A leucine on one of the target's helices lay in the middle of this site, surrounded by hydrophobic side chains from the binder. The target was the Stage 0 sporulation protein A homolog from Bacillota, and the binder an 82-residue miniprotein. Every structure and binding change here came from computation, not measurement.

Target sequence: MLNIVICEDEIEQQEILKDYLEQILNEINSKYEILIFNSGEELFKNYPDNIDIFLLDIQMDGLNGMEVARKIRQIDKKEVEIIFTTSLIEYIQEGYEVRAYRYLLKPIKLEDLKKHIISCIEELNKNKESYIAVNEKNNTCKVKISEITYIEIQKREMTIHTINEDYTINSSMSKLENELSKYNFYRCHKSFMVNIDFIKNIKQYIAILDNKEEVPISRYRFKETKSRFLSSLGRIL

Starting binder: GREELERRLVEAFLELADIYYDEAEQYFFSIAYILKKNPDFDLEEAVSRLEEVAEAANAGDKERAERLGKEYLAKLRAKYGQ

In silico complex, binder last:
Amino acid sequence: MLNIVICEDEIEQQEILKDYLEQILNEINSKYEILIFNSGEELFKNYPDNIDIFLLDIQMDGLNGMEVARKIRQIDKKEVEIIFTTSLIEYIQEGYEVRAYRYLLKPIKLEDLKKHIISCIEELNKNKESYIAVNEKNNTCKVKISEITYIEIQKREMTIHTINEDYTINSSMSKLENELSKYNFYRCHKSFMVNIDFIKNIKQYIAILDNKEEVPISRYRFKETKSRFLSSLGRIL
Amino acid sequence: GREELERRLVEAFLELADIYYDEAEQYFFSIAYILKKNPDFDLEEAVSRLEEVAEAANAGDKERAERLGKEYLAKLRAKYGQ
């Protein structure tokens, strides 16, 4: 179920957006719910649960769309996709904050909205596939991959370290390498696999993580580990 | 455009990593970390500054490269509370 919010003060624009969304979502056979709010104030009075995509008009009286987006980022724990609609080209050309969002110029074209909606769905599906199933003493647990900091194996015992708790499992490093191959993990040592996204610094043969824990890097993997850390900037830009 | 600036930034970092292969402390890793944690950073400034650092390092002027890099790091720490 895809939950979409339209926040737009002009009824004619609301109707155009709703009609276009229905055409797009029906064409791709997606189940959906569309909620419409006339203002940011109305939205925050009864903020909906489990929103996936916001379509926000920048040019609203009272709270403008940019102010609405900032508040959404403060109060919604879920990483929602935000698409702005605007007649002002200047918002597209403004600094880095503007680049963190998607934009549609009015008058809204079906093809442009479709491209953005499909892109949002692809990103949401990527987040849905962000768990790995692990067995701890015959109990199956789901571990959120984005919370895994590093994985180690000592003697026969594998430990998956996360920002919250550790999981001790019976598995192999090669099995986890395969399961995590789509994510930014690197087997930096025969006994360690590090989440590159948690590396704060790299010293000679040691990766230092955000939580100040240290993960050994083998000599043969040191250059590649550094390269992956520095190249990961392209993934977040 | 934006994709070109992003490529240039990563290339400057990788060039510095090659030049500073044996150094125990690498100030540009700290820069990279702050930028990763603050994606609202000024991309044009980051490219300009990191390319200037890399040019100095390539010229063999490691003292100037370190000074320029640490100046940028200090600016980033002041701006982002680190």
């Amino acid at each position: 179920m895809l939950n979409i919010v339209i926040c737009e003060d002009e009824i004619e624009q609301q109707e155009i957006l709703k009609d276009y969304l229905e055409q797009i979502l029906n064409e791709i056979n997606s189940k959906y719910e569309i909620l419409i709010f006339n203002s940011g104030e109305e939205l925050f009075k009864n903020y909906p649960d489990n929103i996936d995509i916001f379509l926000l008009d920048i040019q609203m009286d009272g709270l403008n769309g940019m102010e609405v987006a900032r508040k959404i980022r403060q109060i919604d724990k879920k990483e929602v996709e935000i698409i702005f609609t605007t007649s002002l080209i200047e918002y597209i050309q403004e600094g880095y904050e503007v680049r963190a969002y998607r934009y549609l110029l009015k008058p809204i074209k079906l093809e442009d909205l479709k491209k953005h909606i499909i892109s949002c769905i692809e990103e949401l599906n990527k987040n849905k596939e962000s768990y790995i199933a692990v067995n701890e003493k015959n109990n199956t647990c789901k571990v959120k991959i984005s919370e895994i900091t590093y994985i180690e194996i000592q003697k026969r015992e594998m430990t998956i370290h996360t920002i919250n708790e550790d999981y001790t499992i019976n598995s192999s490093m090669s099995k986890l390498e395969n399961e995590l191959s789509k994510y930014n993990f690197y087997r930096c040592h025969k006994s360690f696999m590090v989440n590159i996204d948690f590396i704060k610094n790299i010293k000679q043969y040691i990766a230092i993580l955000d939580n100040k824990e240290e993960v050994p890097i083998s000599r043969y993997r040191f250059k590649e580990t550094k390269s992956r850390f520095l190249s990961s900037l392209g993934r977040i830009l | 455009g934006r994709e070109e600036l992003e490529r240039r930034l990563v290339e400057a970092f990788l060039e510095l990593a090659d030049i500073y292969y044996d150094e125990a402390e690498q100030y540009f890793f700290s820069i990279a970390y702050i930028l990763k944690k603050n994606p609202d950073f000024d991309l044009e400034e980051a490219v300009s500054r990191l390319e200037e650092v890399a040019e100095a390092a390539n010229a063999g002027d490691k003292e100037r490269a370190e000074r320029l890099g640490k100046e940028y790091l200090a600016k980033l720490r002041a701006k982002y509370g680190q």

That leucine was Leu230. Residues numbered above 82 belonged to the target, and the rest named here to the binder. Each step mutated the best binder so far, the baseline, and was compared with it.

## Step 1: Leu14 and Tyr33

We began with p.Leu14Ala and p.Tyr33His. Leu14, on helix 1, rested against Ser227 and Leu230. Tyr33, on helix 2, lay against Ile199 and Lys200 and hydrogen-bonded to Asp210.

Modelled with the target, the variant seemed a far weaker binder and was dropped. It had no reliable placement. Both smaller side chains may have left gaps, but their effects could not be separated.

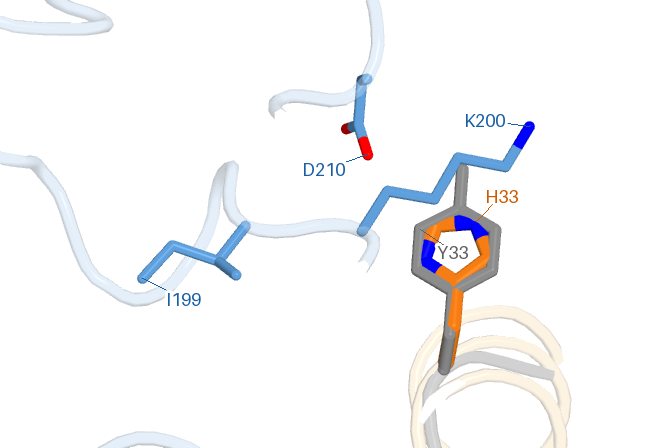
p.Tyr33His is overlaid on the baseline pose near Ile199, Lys200 and Asp210, with the old side chain gray, the new one orange and target residues blue. These views use one predicted model apiece and draw its polar contacts as dashes; the description keeps to bonds found in a majority of the models.

## Step 2: Phe41

Next, p.Phe41Met changed a loop residue that leaned on Leu237.

Under this mutation, predicted binding was about the same, and Phe41 stayed. Methionine made no lasting target contact, suggesting that the ring had contributed little.

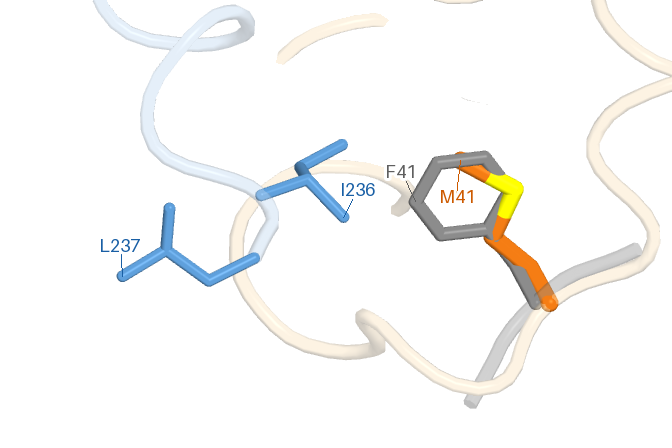
p.Phe41Met is shown beside Ile236 and Leu237.

## Step 3: Glu6

On helix 1, p.Glu6Gly removed a side chain that also lay against Leu237.

The prediction was that this made the binder far tighter, and it became the baseline. Gly6 only grazed Leu237. Elsewhere, Ala24 gained contact with Lys203 and Gln204, while Lys36 lost Ile236. Perhaps a charged group had been unwelcome beside leucine, and removing it let the binder settle differently.

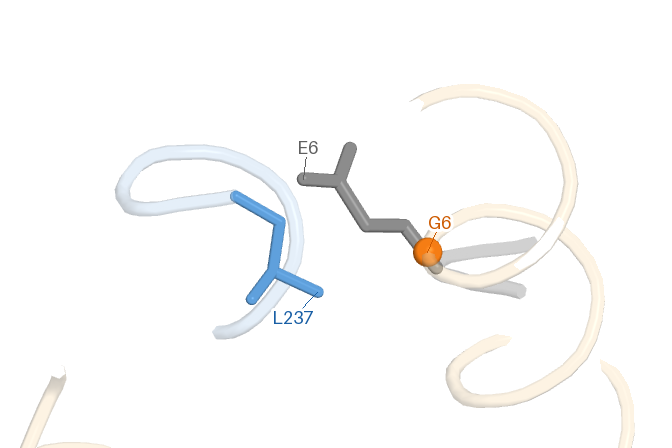
p.Glu6Gly is shown beside Leu237.

## Step 4: Val10 and Asp22

Here p.Val10Ile came with p.Asp22Gly. Val10, on helix 1, touched Ser231, while Asp22, in a loop, had no consistent target partner.

The computed outcome was a binder likely tighter than the baseline, and both mutations were kept. Ile10 still met Ser231, Gly22 brushed Gln204, Phe222 and Lys226, and Tyr21 lost its backbone hydrogen bond to Lys226. Either extra hydrophobic bulk or a more flexible loop could have helped.

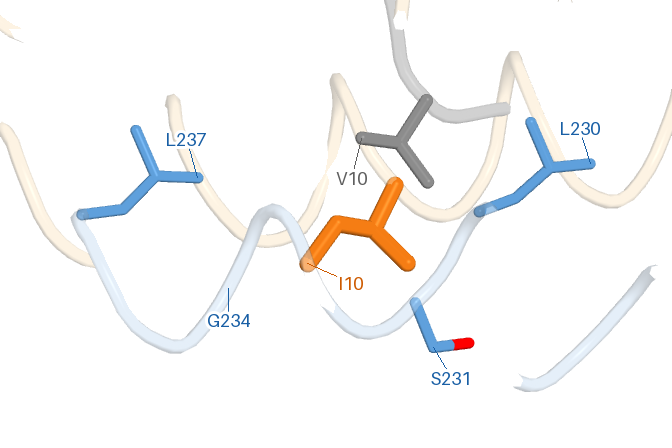
p.Val10Ile is shown with Leu230, Ser231, Gly234 and Leu237.

## Step 5: Gly6, Leu14 and Glu25

This step combined p.Gly6Glu, p.Leu14Lys and p.Glu25Leu. Gly6 skimmed Leu237, Leu14 covered Ser227 and Leu230, and Glu25, on helix 2, held no stable target contact.

Basically, the trio pushed predicted binding sharply downward and was discarded. No dependable complex emerged. Restoring Glu6 undid an earlier gain, and lysine probably suited Leu230 poorly, though any of the three could have contributed.

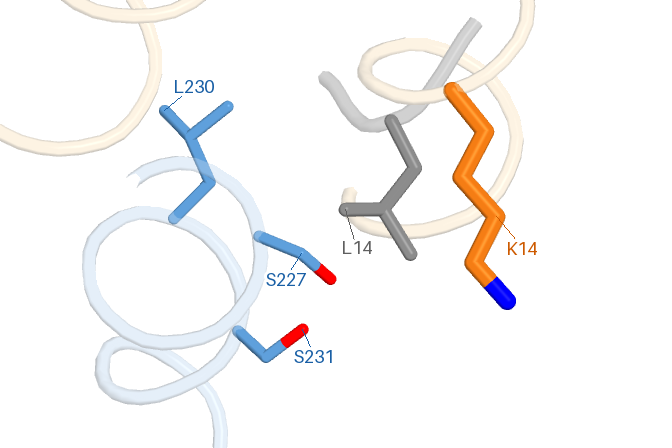
p.Leu14Lys is overlaid on the baseline pose near Ser227, Leu230 and Ser231.

## Step 6: Leu9, Ile10 and Glu25

Then came p.Leu9Tyr, p.Ile10Thr and p.Glu25Thr. On helix 1, Leu9 just reached Leu233 and Ile10 sat against Ser231. Glu25 had no regular target partner.

Computationally, this variant bound very unfavorably compared with the baseline, which stood. Its position on the target was uncertain. A bulky tyrosine, a more polar residue 10 and the loss of glutamate were all plausible causes.

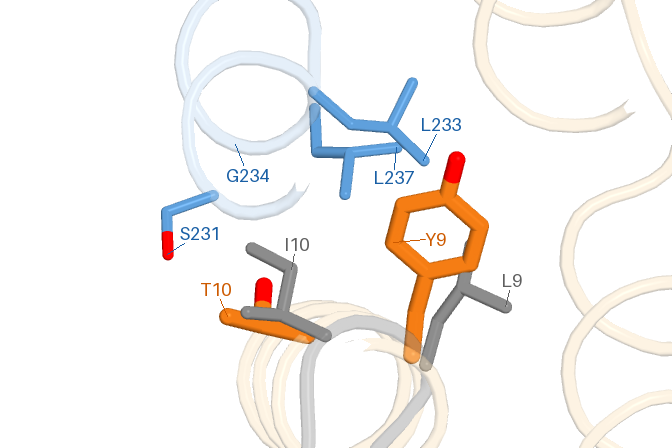
p.Ile10Thr and p.Leu9Tyr are overlaid on the baseline pose near Ser231, Leu233, Gly234 and Leu237.

## Step 7: Phe29

The single mutation p.Phe29Asn replaced a helix 2 ring nestled among Ile202, Lys226, Phe229 and Leu230.

In the model, the variant appeared a much weaker binder and was set aside. It could not be placed with confidence. A small, polar amide presumably could not fill this largely hydrophobic pocket.

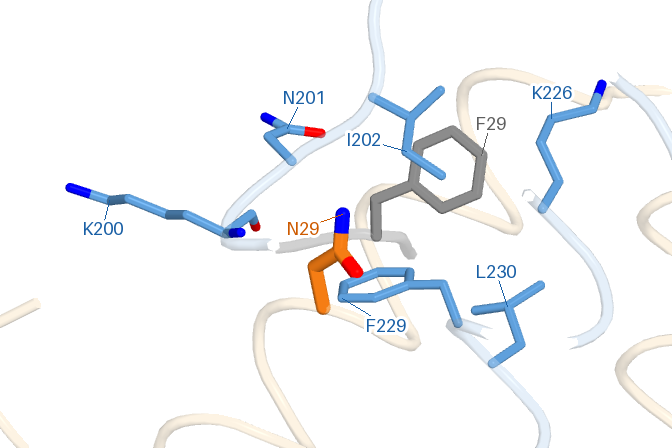
p.Phe29Asn is overlaid on the baseline pose among Ile202, Lys226, Phe229 and Leu230.

## Step 8: Tyr20 and Glu25

The loop mutation p.Tyr20Met was paired with p.Glu25Leu. Neither original residue engaged the target consistently.

Under this pair, predicted binding was far worse, so the baseline remained. There was no trustworthy pose, and the earlier contacts did not explain the loss. Still, every variant lacking Glu25 so far had fared badly.

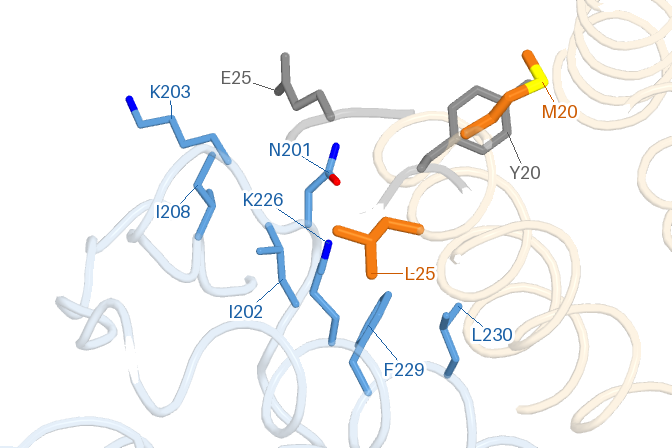
p.Glu25Leu and p.Tyr20Met are overlaid on the baseline pose with Ile202, Lys203, Lys226 and Phe229.

## Step 9: Leu43

On helix 3, p.Leu43Tyr enlarged a residue in glancing contact with Leu237.

According to the model, this likely made the binder looser, and Leu43 stayed. Tyrosine actually pressed more fully against Leu237, so the contacts did not explain the result. The larger ring may have fitted awkwardly within the binder.

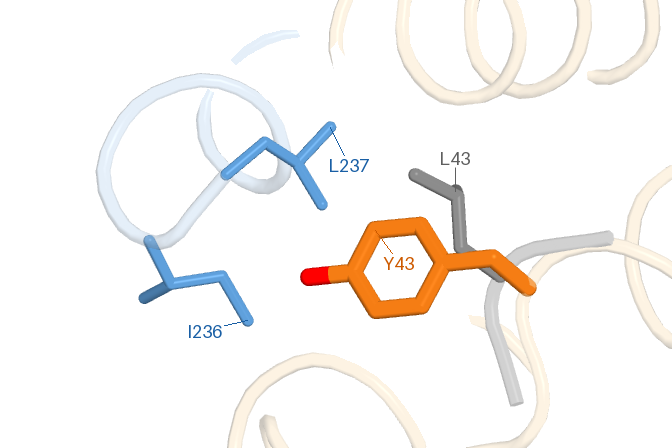
p.Leu43Tyr is shown beside Ile236 and Leu237.

## Step 10: Phe28 and Val53

This step joined p.Phe28Leu with p.Val53Ala. Phe28, on helix 2, grazed Leu230, while Val53, on helix 3, had no persistent target contact.

The predicted outcome was a tighter binder, and it became the baseline. Leu28 settled against Leu230, while Ala53 still lacked a target partner. Ile10 gained Leu233, and Gln26 hydrogen-bonded to Asn201 and the backbone of Ile202. The smaller side chains may have let the helices adjust, but neither could be credited alone.

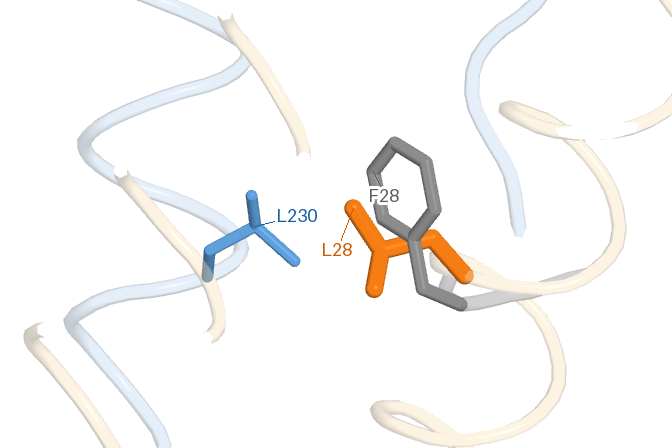
p.Phe28Leu is shown beside Leu230.

## Step 11: Asp18, Lys36 and Lys37

Next were p.Asp18Asn, p.Lys36His and p.Lys37Glu. Asp18, on helix 1, brushed Lys223. On helix 2, Lys36 hydrogen-bonded to Ser232 and lay along Leu233, while Lys37 formed a salt bridge with Asp210.

In short, these mutations drove expected binding steeply down, and none was kept. No convincing arrangement was found. Glutamate at 37 would plausibly repel Asp210, although the other changes may also have mattered.

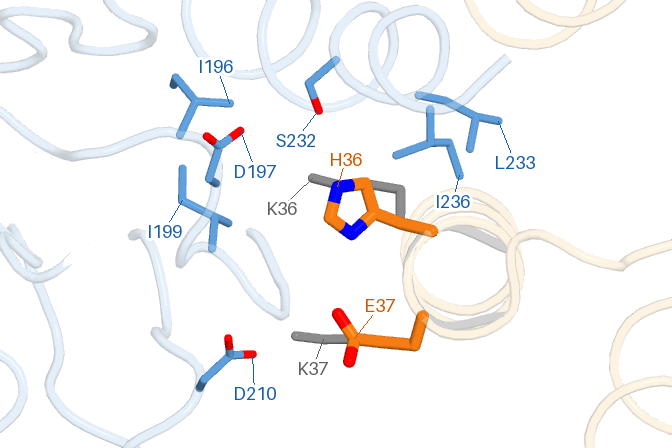
p.Lys36His and p.Lys37Glu are overlaid on the baseline pose near Asp210, Ser232 and Leu233.

## Step 12: Phe29 and Tyr33

Here p.Phe29Tyr accompanied p.Tyr33Arg. Phe29 occupied its pocket beside Leu230, while Tyr33 touched Lys200 and hydrogen-bonded to Asp210.

Computationally, the variant bound far less favorably than the baseline and was dropped. Its pose was unresolved. The pocket may have resisted a hydroxyl, or arginine may have sat poorly beside the positive Lys200.

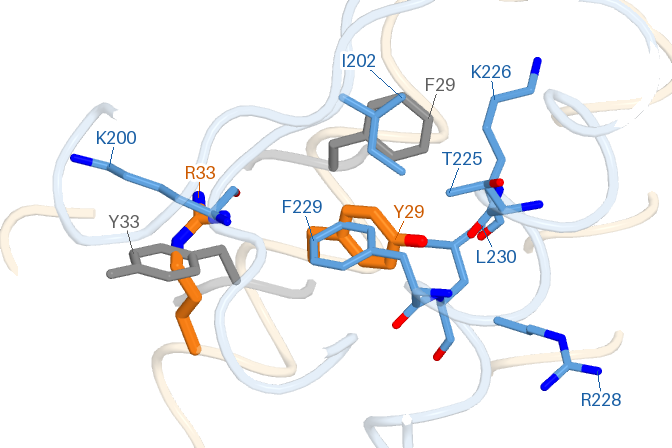
p.Phe29Tyr and p.Tyr33Arg are overlaid on the baseline pose near Lys200, Ile202, Phe229 and Leu230.

## Step 13: Glu25

On its own, p.Glu25Ala trimmed a glutamate that, in the current baseline, formed a salt bridge with Lys226.

Modelled against the target, this seemed a far weaker binder, and Glu25 stayed. No reliable complex emerged. Losing the charge pair offered one explanation. However, the earlier Glu25 variants, all carrying other mutations, had suffered when no steady bridge was seen, so the glutamate may also have supported the binder's own shape.

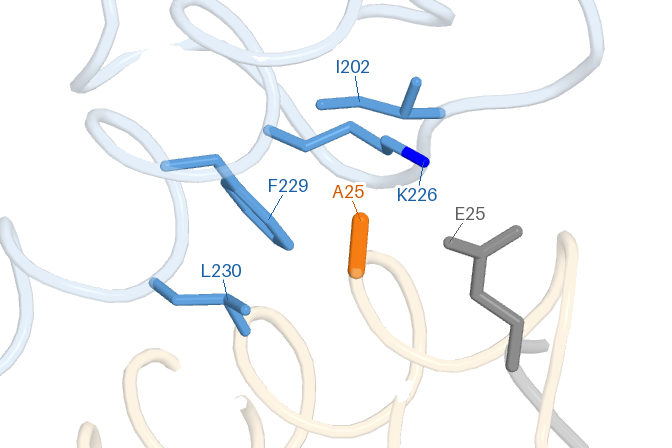
p.Glu25Ala is overlaid on the baseline pose near Ile202, Lys226, Phe229 and Leu230.

## Step 14: Phe13, Gln26 and Phe29

This step brought p.Phe13Gly, p.Gln26Tyr and p.Phe29Ile. Phe13, on helix 1, covered Leu230 and Leu233. On helix 2, Gln26 hydrogen-bonded to Asn201 and the Ile202 backbone, and Phe29 filled its pocket.

Under these mutations, computed binding was much worse, and the baseline held. The variant found no clear seat. Removing both rings from Leu230 probably hollowed out the interface, though no mutation was isolated.

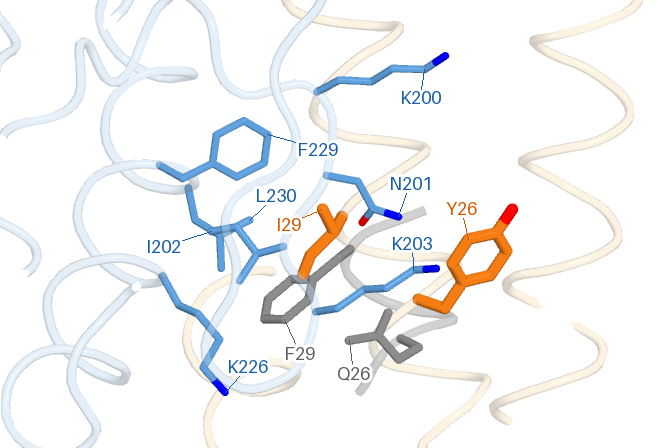
p.Phe29Ile and p.Gln26Tyr are shown with Asn201, Ile202, Lys226, Phe229 and Leu230.

## Step 15: Tyr20, Leu28 and Asn58

Here p.Tyr20Leu and p.Asn58Arg came with the reversion p.Leu28Phe. Leu28 rested on Leu230. Neither Tyr20 nor Asn58, on helix 3, had a steady hold on the target.

Together they likely made the modelled binder tighter, and all were kept. None of the new side chains contacted the target consistently. Phe29 gained Asn201, Ser30 hydrogen-bonded to that same residue, and Lys36 hydrogen-bonded to the Phe229 backbone. Meanwhile, Ile10 and Gln26 lost the interactions gained in step 10. The benefit was probably indirect, and since both directions of the swap at 28 accompanied gains, neither residue was clearly preferred.

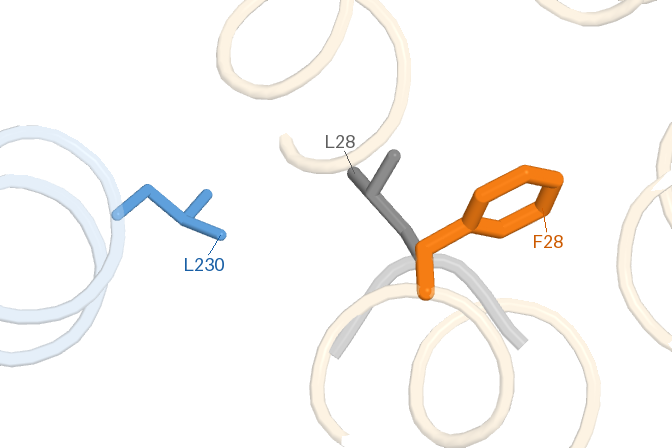
p.Leu28Phe is shown with Leu230.

## What the predictions favored

The step 15 variant was the best overall, with a confidently modelled interface and far better predicted binding than the start. It carried p.Glu6Gly, p.Val10Ile, p.Tyr20Leu, p.Asp22Gly, p.Val53Ala and p.Asn58Arg.

Final binder: GREELGRRLIEAFLELADILYGEAEQYFFSIAYILKKNPDFDLEEAVSRLEEAAEAARAGDKERAERLGKEYLAKLRAKYGQ

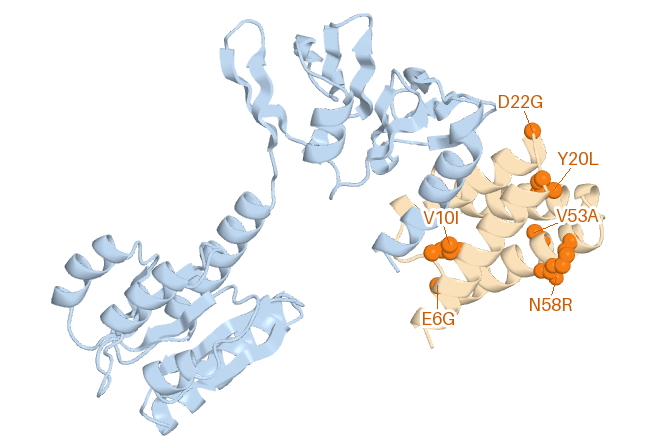
The final complex is shown with the target pale blue, the binder pale orange and side chains differing from the start as orange spheres.

The predictions favored a hydrophobic center around the target's Leu230, formed by the binder's Phe13, Leu14 and Phe29. Around it they favored matched polar partners: Glu25 for Lys226, Ser30 for Asn201, Lys36 for Ser232, and Tyr33 and Lys37 for Asp210. Single mutations gave the clearest support to phenylalanine at 29, glutamate at 25 and glycine over glutamate at 6. The other preferences rested on contacts or combined mutations, while position 41 tolerated methionine.

The things to avoid were a small polar residue at 29, loss of Glu25 and tyrosine at 43. Less certainly, the predictions also counted against shrinking or charging the side chains around Leu230, and against placing an acid opposite Asp210.